# Tuning a nanobody against a bS18 alanine N-acetyltransferase

The most distinctive residue at this site is an arginine on one of the target's strands, which the starting nanobody meets with both acidic side chains and an aromatic ring. The target is [ribosomal protein bS18]-alanine N-acetyltransferase from Eubacteriales, and the site is mostly strand surface, with charged and hydrophobic residues side by side.

Target sequence: MILIEKDNNTDLCRDIGVIEKECFSVPWTSRSIESQVLTDGSVAALIRDDRSDNRPVGYICGQSVSDECELYRIAVLPAYRKQGAADLLMTYFLDKCRESGIKNVFLEVRCDNEPAKRLYEKHGFCEVGRRRNYYTEPICDALIYKAEL

Starting nanobody (VHH): EVQLVESGGGLVQAGGSLRLFCAASYFLFIIFIIAWLRQAPGKRREWVADIYDEGRTNYADSVKDRFTISRDNAKNTVSLQMNSLKPEDTAIYFCARRLFDGDVDNRDDEEKYDYWGQGTQVTVSS

Predicted complex (target, then binder):
């Protein structure tokens, strides 16, 4: 698997769309994807399987303003999970944030998403806030996590 | 640098209306609660209203049904429409940012807010 940094082409947005449809019941629209990855301050990366015709298998994206950044989504196709792809995407994202002078990265996660919480905690995130009953199916708090860089 | 800037304060007759604005710059605006607090002469700052990033609003009992908080995420602004103003609404009004720490209790606790504006004076004459 290889990490692809491409911030000026429609292939990135299309490939994110493929991953979205496979990973989420309500995937982002093409327009939403473009607004997240093609604007100033966006940080995005894709990971591909070079052994399967460079199939897109995961992505990460977020948005920064000044010295703060929000990680919006990280996703890896189910068939490719537990192979280190999420760790590679997270490491790349945080390194790009450091290079850009970002001091704090925030994200939101379901309180019952233990695999995601473990990934984030491994990479230096801690819970700093909570939105009570933010998610509705099933009802669950959203945790606000922060990494200081 | 200033990260929240209030405007729209002034002098108004009792029963009148004002609209306050809070403009955010130089930090993330969208994932935080934005609140209005006020400080009358000789009193502690008290929470007035807040708005969540998804648009949910909360109000202190003293201003409920007279004040309306709203949010424009595209412009990174929050406004407070204040109707039926009373002399006891006279105060310096501050906007402030806080992280979510549940839906509870600590709205008056100034240490829960990480950024503050400089304040705008509202004076309601009788």
């Amino acid at each position: 698997m290889i990490l692809i940094e491409k911030d000026n082409n429609t292939d990135l947005c299309r490939d994110i769309g493929v991953i979205e449809k496979e990973c989420f019941s309500v995937p982002w629209t093409s327009r939403s994807i473009e607004s997240q990855v093609l604007t100033d301050g966006s940080v995005a990366a894709l990971i591909r399987d070079d052994r399967s015709d460079n199939r897109p298998v995961g992505y990460i994206c977020g948005q920064s303003v000044s010295d703060e950044c929000e990680l919006y989504r990280i996703a890896v196709l189910p068939a490719y999970r537990k192979q280190g792809a999420a760790d590679l995407l997270m490491t790349y994202f945080l390194d790009k944030c450091r290079e850009s002078g970002i001091k704090n990265v925030f994200l939101e996660v379901r309180c019952d998403n233990e695999p995601a919480k473990r990934l984030y905690e491994k990479h230096g995130f801690c819970e700093v806030g909570r939105r009570r009953n933010y998610y509705t199916e099933p009802i669950c708090d959203a945790l606000i996590y922060k990494a200081e860089l | 640098e200033v990260q929240l800037v209030e405007s729209g304060g002034g002098l108004v007759q009792a029963g009148g209306s004002l609209r306050l604005f809070c403009a955010a710059s130089y930090f993330l605006f969208i994932i935080f609660i934005i609140a209005w607090l006020r400080q009358a002469p000789g009193k502690r700052r008290e929470w007035v209203a807040d708005i969540y990033d998804e648009g949910r609003t909360n109000y202190a009992d003293s201003v409920k049904d007279r004040f309306t908080i709203s949010r424009d995420n595209a412009k990174n602004t929050v406004s407070l429409q204040m109707n039926s103003l009373k002399p006891e609404d006279t105060a310096i009004y501050f906007c402030a940012r806080r992280l979510f720490d549940g839906d509870v209790d600590n709205r008056d606790d100034e240490e829960k807010y990480d950024y503050w504006g400089q304040g705008t004076q509202v004076t309601v004459s009788s």

All structures and binding changes here are computed, with none measured. Residues are numbered sequentially along each chain, so the nanobody's positions follow no antibody numbering scheme.

In the starting model, that arginine, target R131, forms salt bridges with D53 and E54 of the binder's CDR2. CDR1 places L28 against target V65, and I31 and F32 against target F106. In CDR3, R97 pairs with target E68, L99 rests on target F106 and V128, and F100 lies against target R131 and I144. Binder F100 and G102 also make backbone hydrogen bonds to the backbone of target R130.

Each variant adds one binder mutation to the baseline, meaning the best design so far, and is compared with it.

## 1. F100L

With F100L in CDR3, predicted affinity probably falls. The phenylalanine lies against target R131 and I144 while its backbone bonds to target R130. The leucine variant cannot be placed reliably on the target, so there are no new contacts to compare. Leucine is still hydrophobic, which suggests that greasiness alone is not enough here and that shape may count too. The starting design remains the baseline.

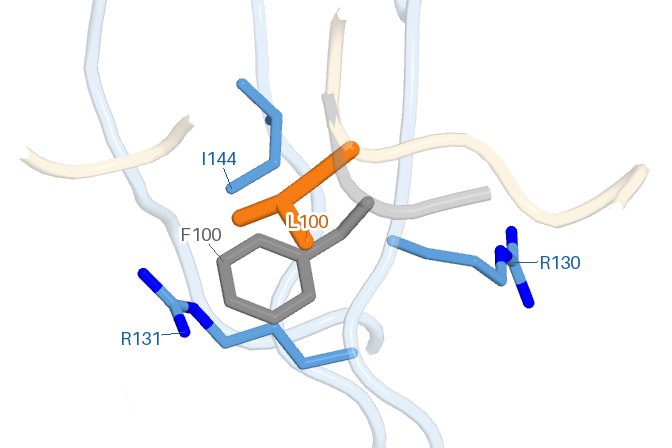
F100L near target R130, R131 and I144, with the old side chain in gray, the new one in orange and target residues in blue. In every panel, a dashed line is a polar contact in that particular model; a bond that most other predictions lack is treated as absent in the text.

## 2. L28Y

L28Y in CDR1 leaves predicted affinity about where it was. Tyrosine keeps leucine's contact with target V65 and extends to Q63, and binder F29 now touches target S64. Meanwhile, CDR3 loses the backbone bonds from F100 and G102 to target R130, along with the contact between F100 and target R131. The gains in one loop plausibly cancel the losses in the other. The mutation is not kept.

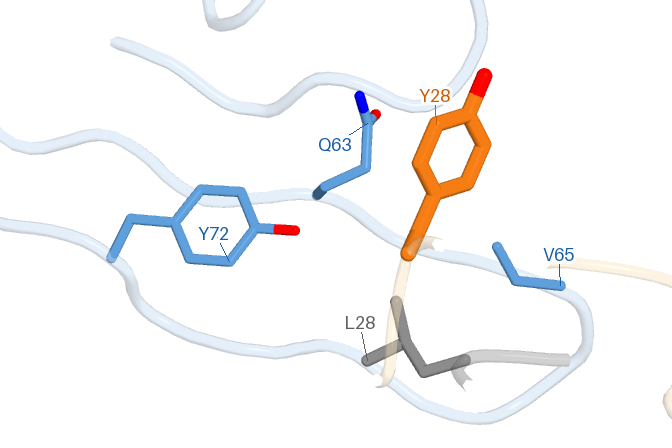
L28Y with target Q63, V65 and Y72, the old binder superimposed on the new pose.

## 3. G102A

Predicted affinity rises with G102A in CDR3. Alanine preserves glycine's backbone hydrogen bond to target R130 and adds a contact with target R132. Elsewhere, binder E1 gains a backbone hydrogen bond to target D67, while binder F100 loses its bond to target R130.

A methyl group can lie along the hydrocarbon part of an arginine, and alanine also allows a loop fewer conformations than glycine does. Either effect could explain the gain. G102A joins the baseline.

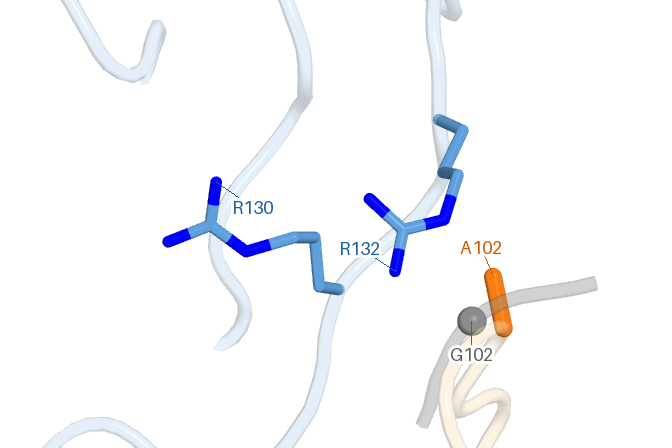
G102A beside target R130 and R132.

## 4. D103G

D103G, at the next CDR3 position, makes predicted affinity fall sharply. In the current baseline the aspartate forms a salt bridge with target R132, whereas glycine has no lasting contact with the target. The backbone bonds from binder A102 to target R130 and from binder E1 to target D67 disappear too.

The mutation removes a complementary charge and adds flexibility in the same step, so the cost may come from both the missing bridge and a looser loop. D103 stays.

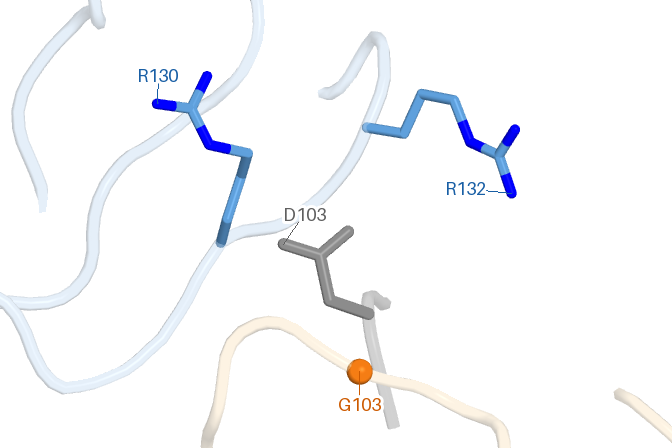
D103G shown with target R130 and R132.

## 5. I31R

When CDR1 takes I31R, predicted affinity falls. Isoleucine sits against target F106, E108 and I144. Arginine keeps touching E108, forms a salt bridge with it and adds a backbone hydrogen bond to target R131, but it gives up F106 and I144.

The surrounding contacts shift as well. Binder L28 gains target V65, and binder F100 gains target V128 and G129. Binder F29 leaves V65, and the hydrogen bonds from binder Y26 to target E68 and from binder E1 to target D67 are lost. The new charge pair apparently fails to repay the lost hydrophobic contact and the rearrangement, so the baseline keeps I31.

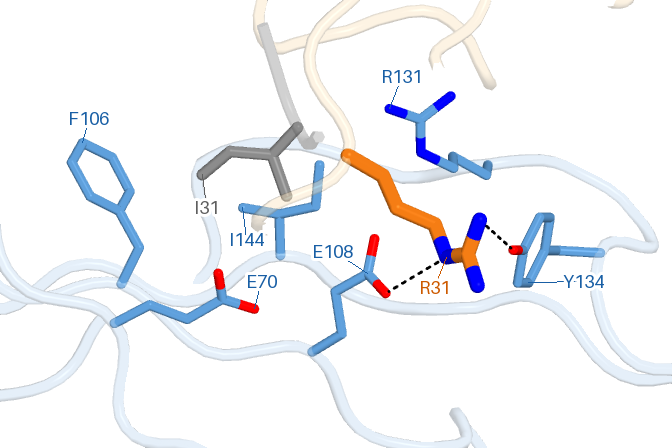
I31R among target E70, F106, E108, R131, Y134 and I144.

## 6. R97H

R97H in CDR3 brings a large fall in predicted affinity. Arginine makes a salt bridge with target E68, and with histidine the model settles on no trustworthy arrangement of the complex. Histidine is shorter and mostly uncharged at neutral pH, so loss of that bridge is the likely cause, although there is no dependable structure to confirm it. The baseline is unchanged.

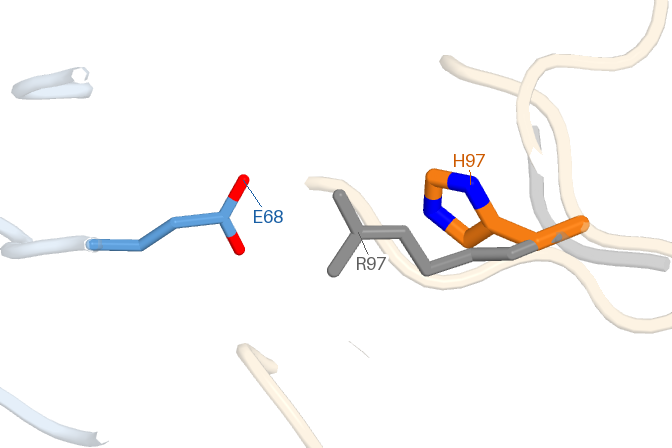
R97H and target E68.

## 7. I30G

With I30G in CDR1, predicted affinity rises. Isoleucine and glycine both make a backbone hydrogen bond to target R131, and nothing else changes at the interface, so the contacts do not explain the gain.

One possibility is that this position contributes only its main chain, and glycine lets the loop take the required shape with less strain or crowding. I30G is carried forward alongside G102A.

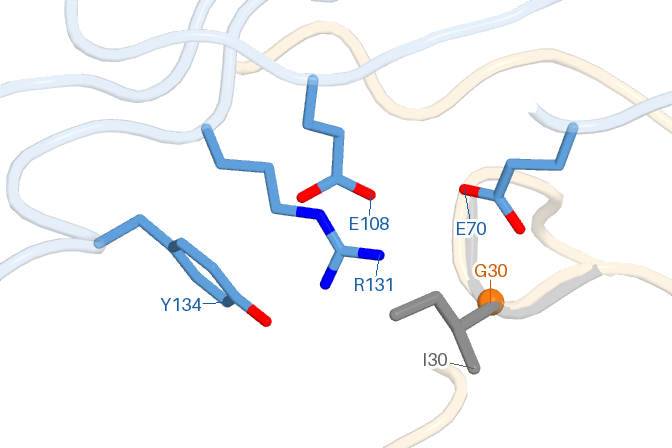
I30G with target E70, E108, R131 and Y134.

## 8. Y26T

Predicted affinity falls steeply with Y26T in CDR1. Tyrosine lies across target V65 and S66 and hydrogen bonds to target E68. Threonine retains only the V65 contact. In CDR3, A102 gains contact with target R130, and D101 loses contact with target G129.

Both side chains carry a hydroxyl, but threonine holds it close to the backbone. It probably lacks both the reach to find E68 and the surface to cover S66. Y26 is retained.

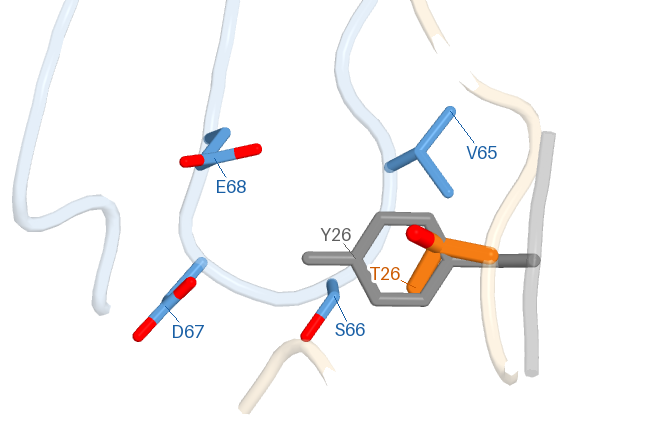
Y26T next to target V65, S66, D67 and E68.

## 9. F29K

F29K, also in CDR1, makes predicted affinity fall. The phenylalanine ring covers a stretch of target strand comprising V65, E68, C69 and E70. Lysine leaves that patch and touches target Y72, while binder L28 picks up contacts with target V65 and E68.

A positive charge looks attractive near these glutamates, yet the lysine forms no salt bridge with either. The patch seems to reward a broad nonpolar face more than an opposite charge. The baseline keeps F29.

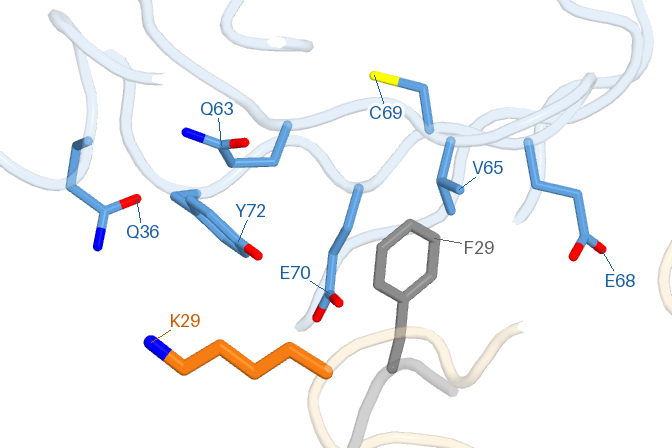
F29K with target Q36, Q63, V65, E68, C69, E70 and Y72.

## 10. F100I

On making F100I in CDR3, predicted affinity rises. In this baseline, phenylalanine touches target R130 and R131 and has a backbone bond to R130. Isoleucine keeps only the R131 contact, and binder D101 also loses touch with target G129.

Those losses do not account for an improvement. Since leucine was probably unfavorable here, albeit in an earlier background, shape may be the reason: isoleucine branches next to the backbone and may fit beside R131 or support the loop better. F100I joins I30G and G102A in the baseline.

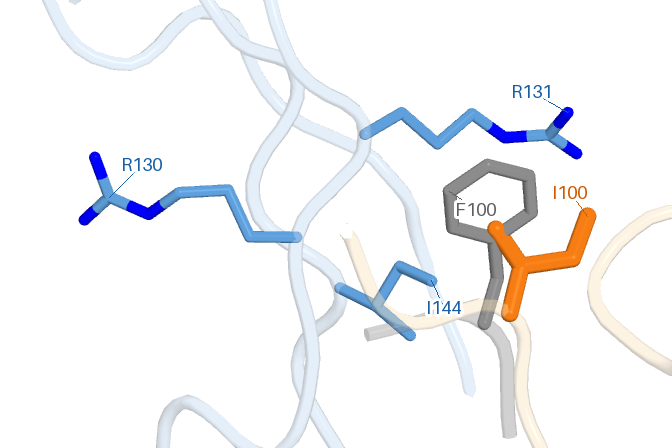
F100I alongside target R130, R131 and I144.

## 11. I100T

I100T causes a steep fall in predicted affinity. Isoleucine rests against target R131, while threonine only grazes target G129. Binder A102 also loses its contact with target R132, and a salt bridge gained between binder D53 and target R131 does not make up the difference.

Threonine branches at the same carbon as isoleucine but is smaller and polar, so branching alone appears insufficient. Taken with the leucine result, this suggests that the position needs nonpolar bulk in a suitable shape. I100 stays.

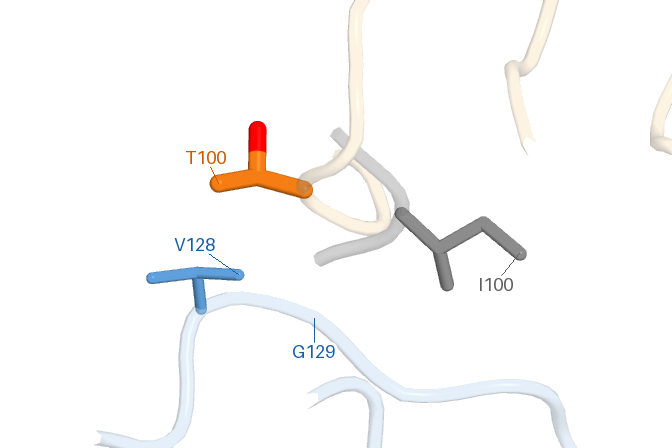
I100T with target V128 and G129, the old binder superimposed on the new pose.

## 12. R97K

Predicted affinity falls sharply with R97K. The baseline's arginine pairs with target E68, and the lysine variant, like the histidine one, yields no reliable bound structure.

Lysine keeps the positive charge, so charge alone is evidently not enough. Arginine's longer reach and its flat guanidinium group, which can offer paired hydrogen bonds to a carboxylate, may be what both replacements lack. R97 is kept.

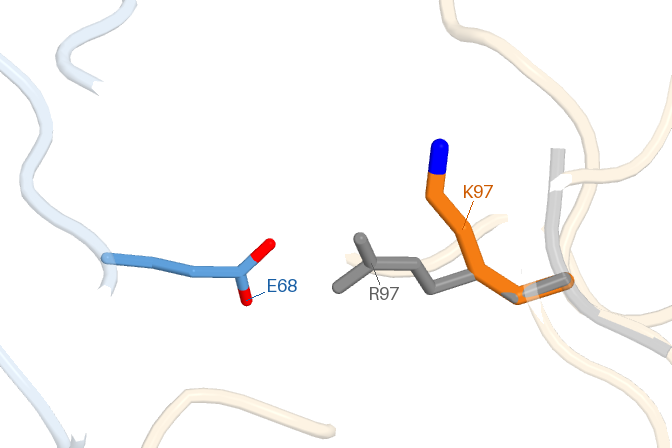
R97K near target E68, the variant superimposed on the earlier design's pose.

## 13. F29N

With F29N, predicted affinity falls a long way. Phenylalanine spans target V65, E68, C69 and E70, while the asparagine variant's position on the target is too uncertain to read contacts from.

Both polar replacements at this position do worse than the ring, which supports a need for nonpolar surface. Lysine's long hydrocarbon stem might explain why it costs less than the short amide. F29 remains in the baseline.

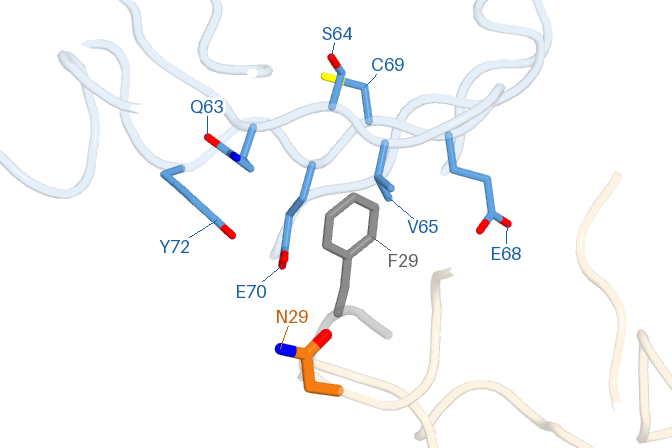
F29N with target Q63, S64, V65, E68, C69, E70 and Y72, the variant superimposed on the earlier design's pose.

## 14. L99W

L99W in CDR3 leads to a fall in predicted affinity. Leucine sits on target F106 and V128. Tryptophan touches the same residues and adds a hydrogen bond to the V128 backbone, and binder D101 regains contact with target G129.

The contacts alone would suggest a gain, so they leave the result unexplained. The bulky indole may crowd a space that leucine fills comfortably. L99 stays.

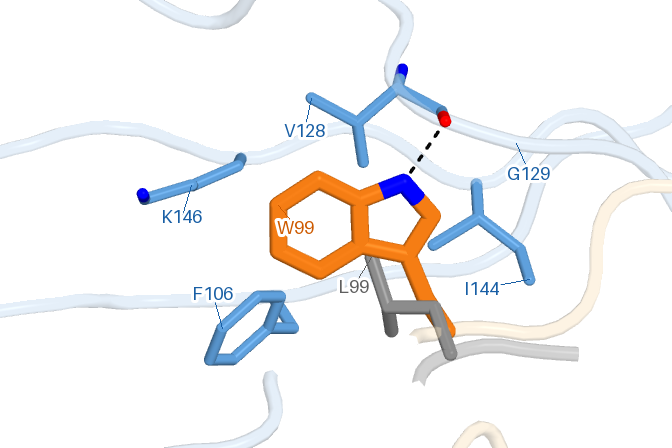
L99W among target F106, V128, G129, I144 and K146.

## 15. Y26H

Predicted affinity falls with Y26H. Histidine keeps tyrosine's contacts with target V65 and S66 but loses the hydrogen bond to target E68. Binder E1 also loses its backbone bond to target D67.

The fall is smaller than with threonine, which lost S66 as well. That order suggests that a ring does part of the job and tyrosine's far-reaching hydroxyl adds to it. The baseline keeps Y26.

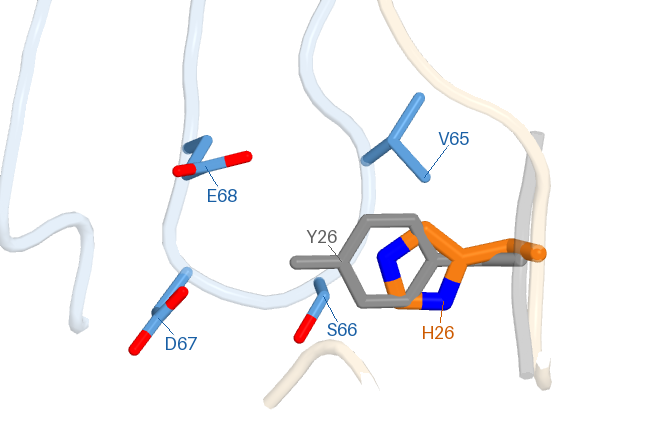
Y26H beside target V65, S66, D67 and E68.

## The best design and what the target wants

The best design of the series carries I30G, F100I and G102A, and its predicted affinity is far above that of the start.

Final nanobody: EVQLVESGGGLVQAGGSLRLFCAASYFLFGIFIIAWLRQAPGKRREWVADIYDEGRTNYADSVKDRFTISRDNAKNTVSLQMNSLKPEDTAIYFCARRLIDADVDNRDDEEKYDYWGQGTQVTVSS

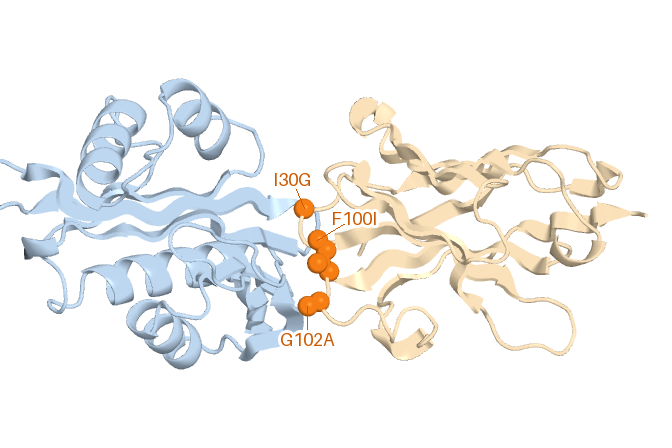
The whole final complex, with the target in pale blue, the binder in pale orange and the side chains that differ from the start as orange spheres.

Around target V65 to E70, the predictions favor aromatic rings and an arginine. Binder Y26 covers V65 and S66 and hydrogen bonds to E68, binder F29 lies along the strand, and binder R97 forms the salt bridge with E68. Binder F27 and E1 also touch this region in the final model, though no variant tests them.

On the hydrophobic patch of target F106, V128 and I144, they favor medium-sized aliphatic side chains: isoleucine at binder position 31 and leucine at 99. The untested binder F32 also rests on F106.

Along target R130 to R132, they favor small residues where the binder's backbone makes the hydrogen bonds, namely glycine at 30 and alanine at 102, with isoleucine at 100 against R131. Aspartate is strongly preferred to glycine at binder position 103, although its salt bridge to R132 is not among the final model's contacts.

The predictions argue against shrinking the rings at binder positions 26 and 29 or swapping them for polar chains, and against replacing R97, even with lysine. They also disfavor arginine at 31, tryptophan at 99, and threonine or probably leucine at 100. On this surface, they generally favor a well-fitting side chain over one that simply adds a salt bridge or hydrogen bond.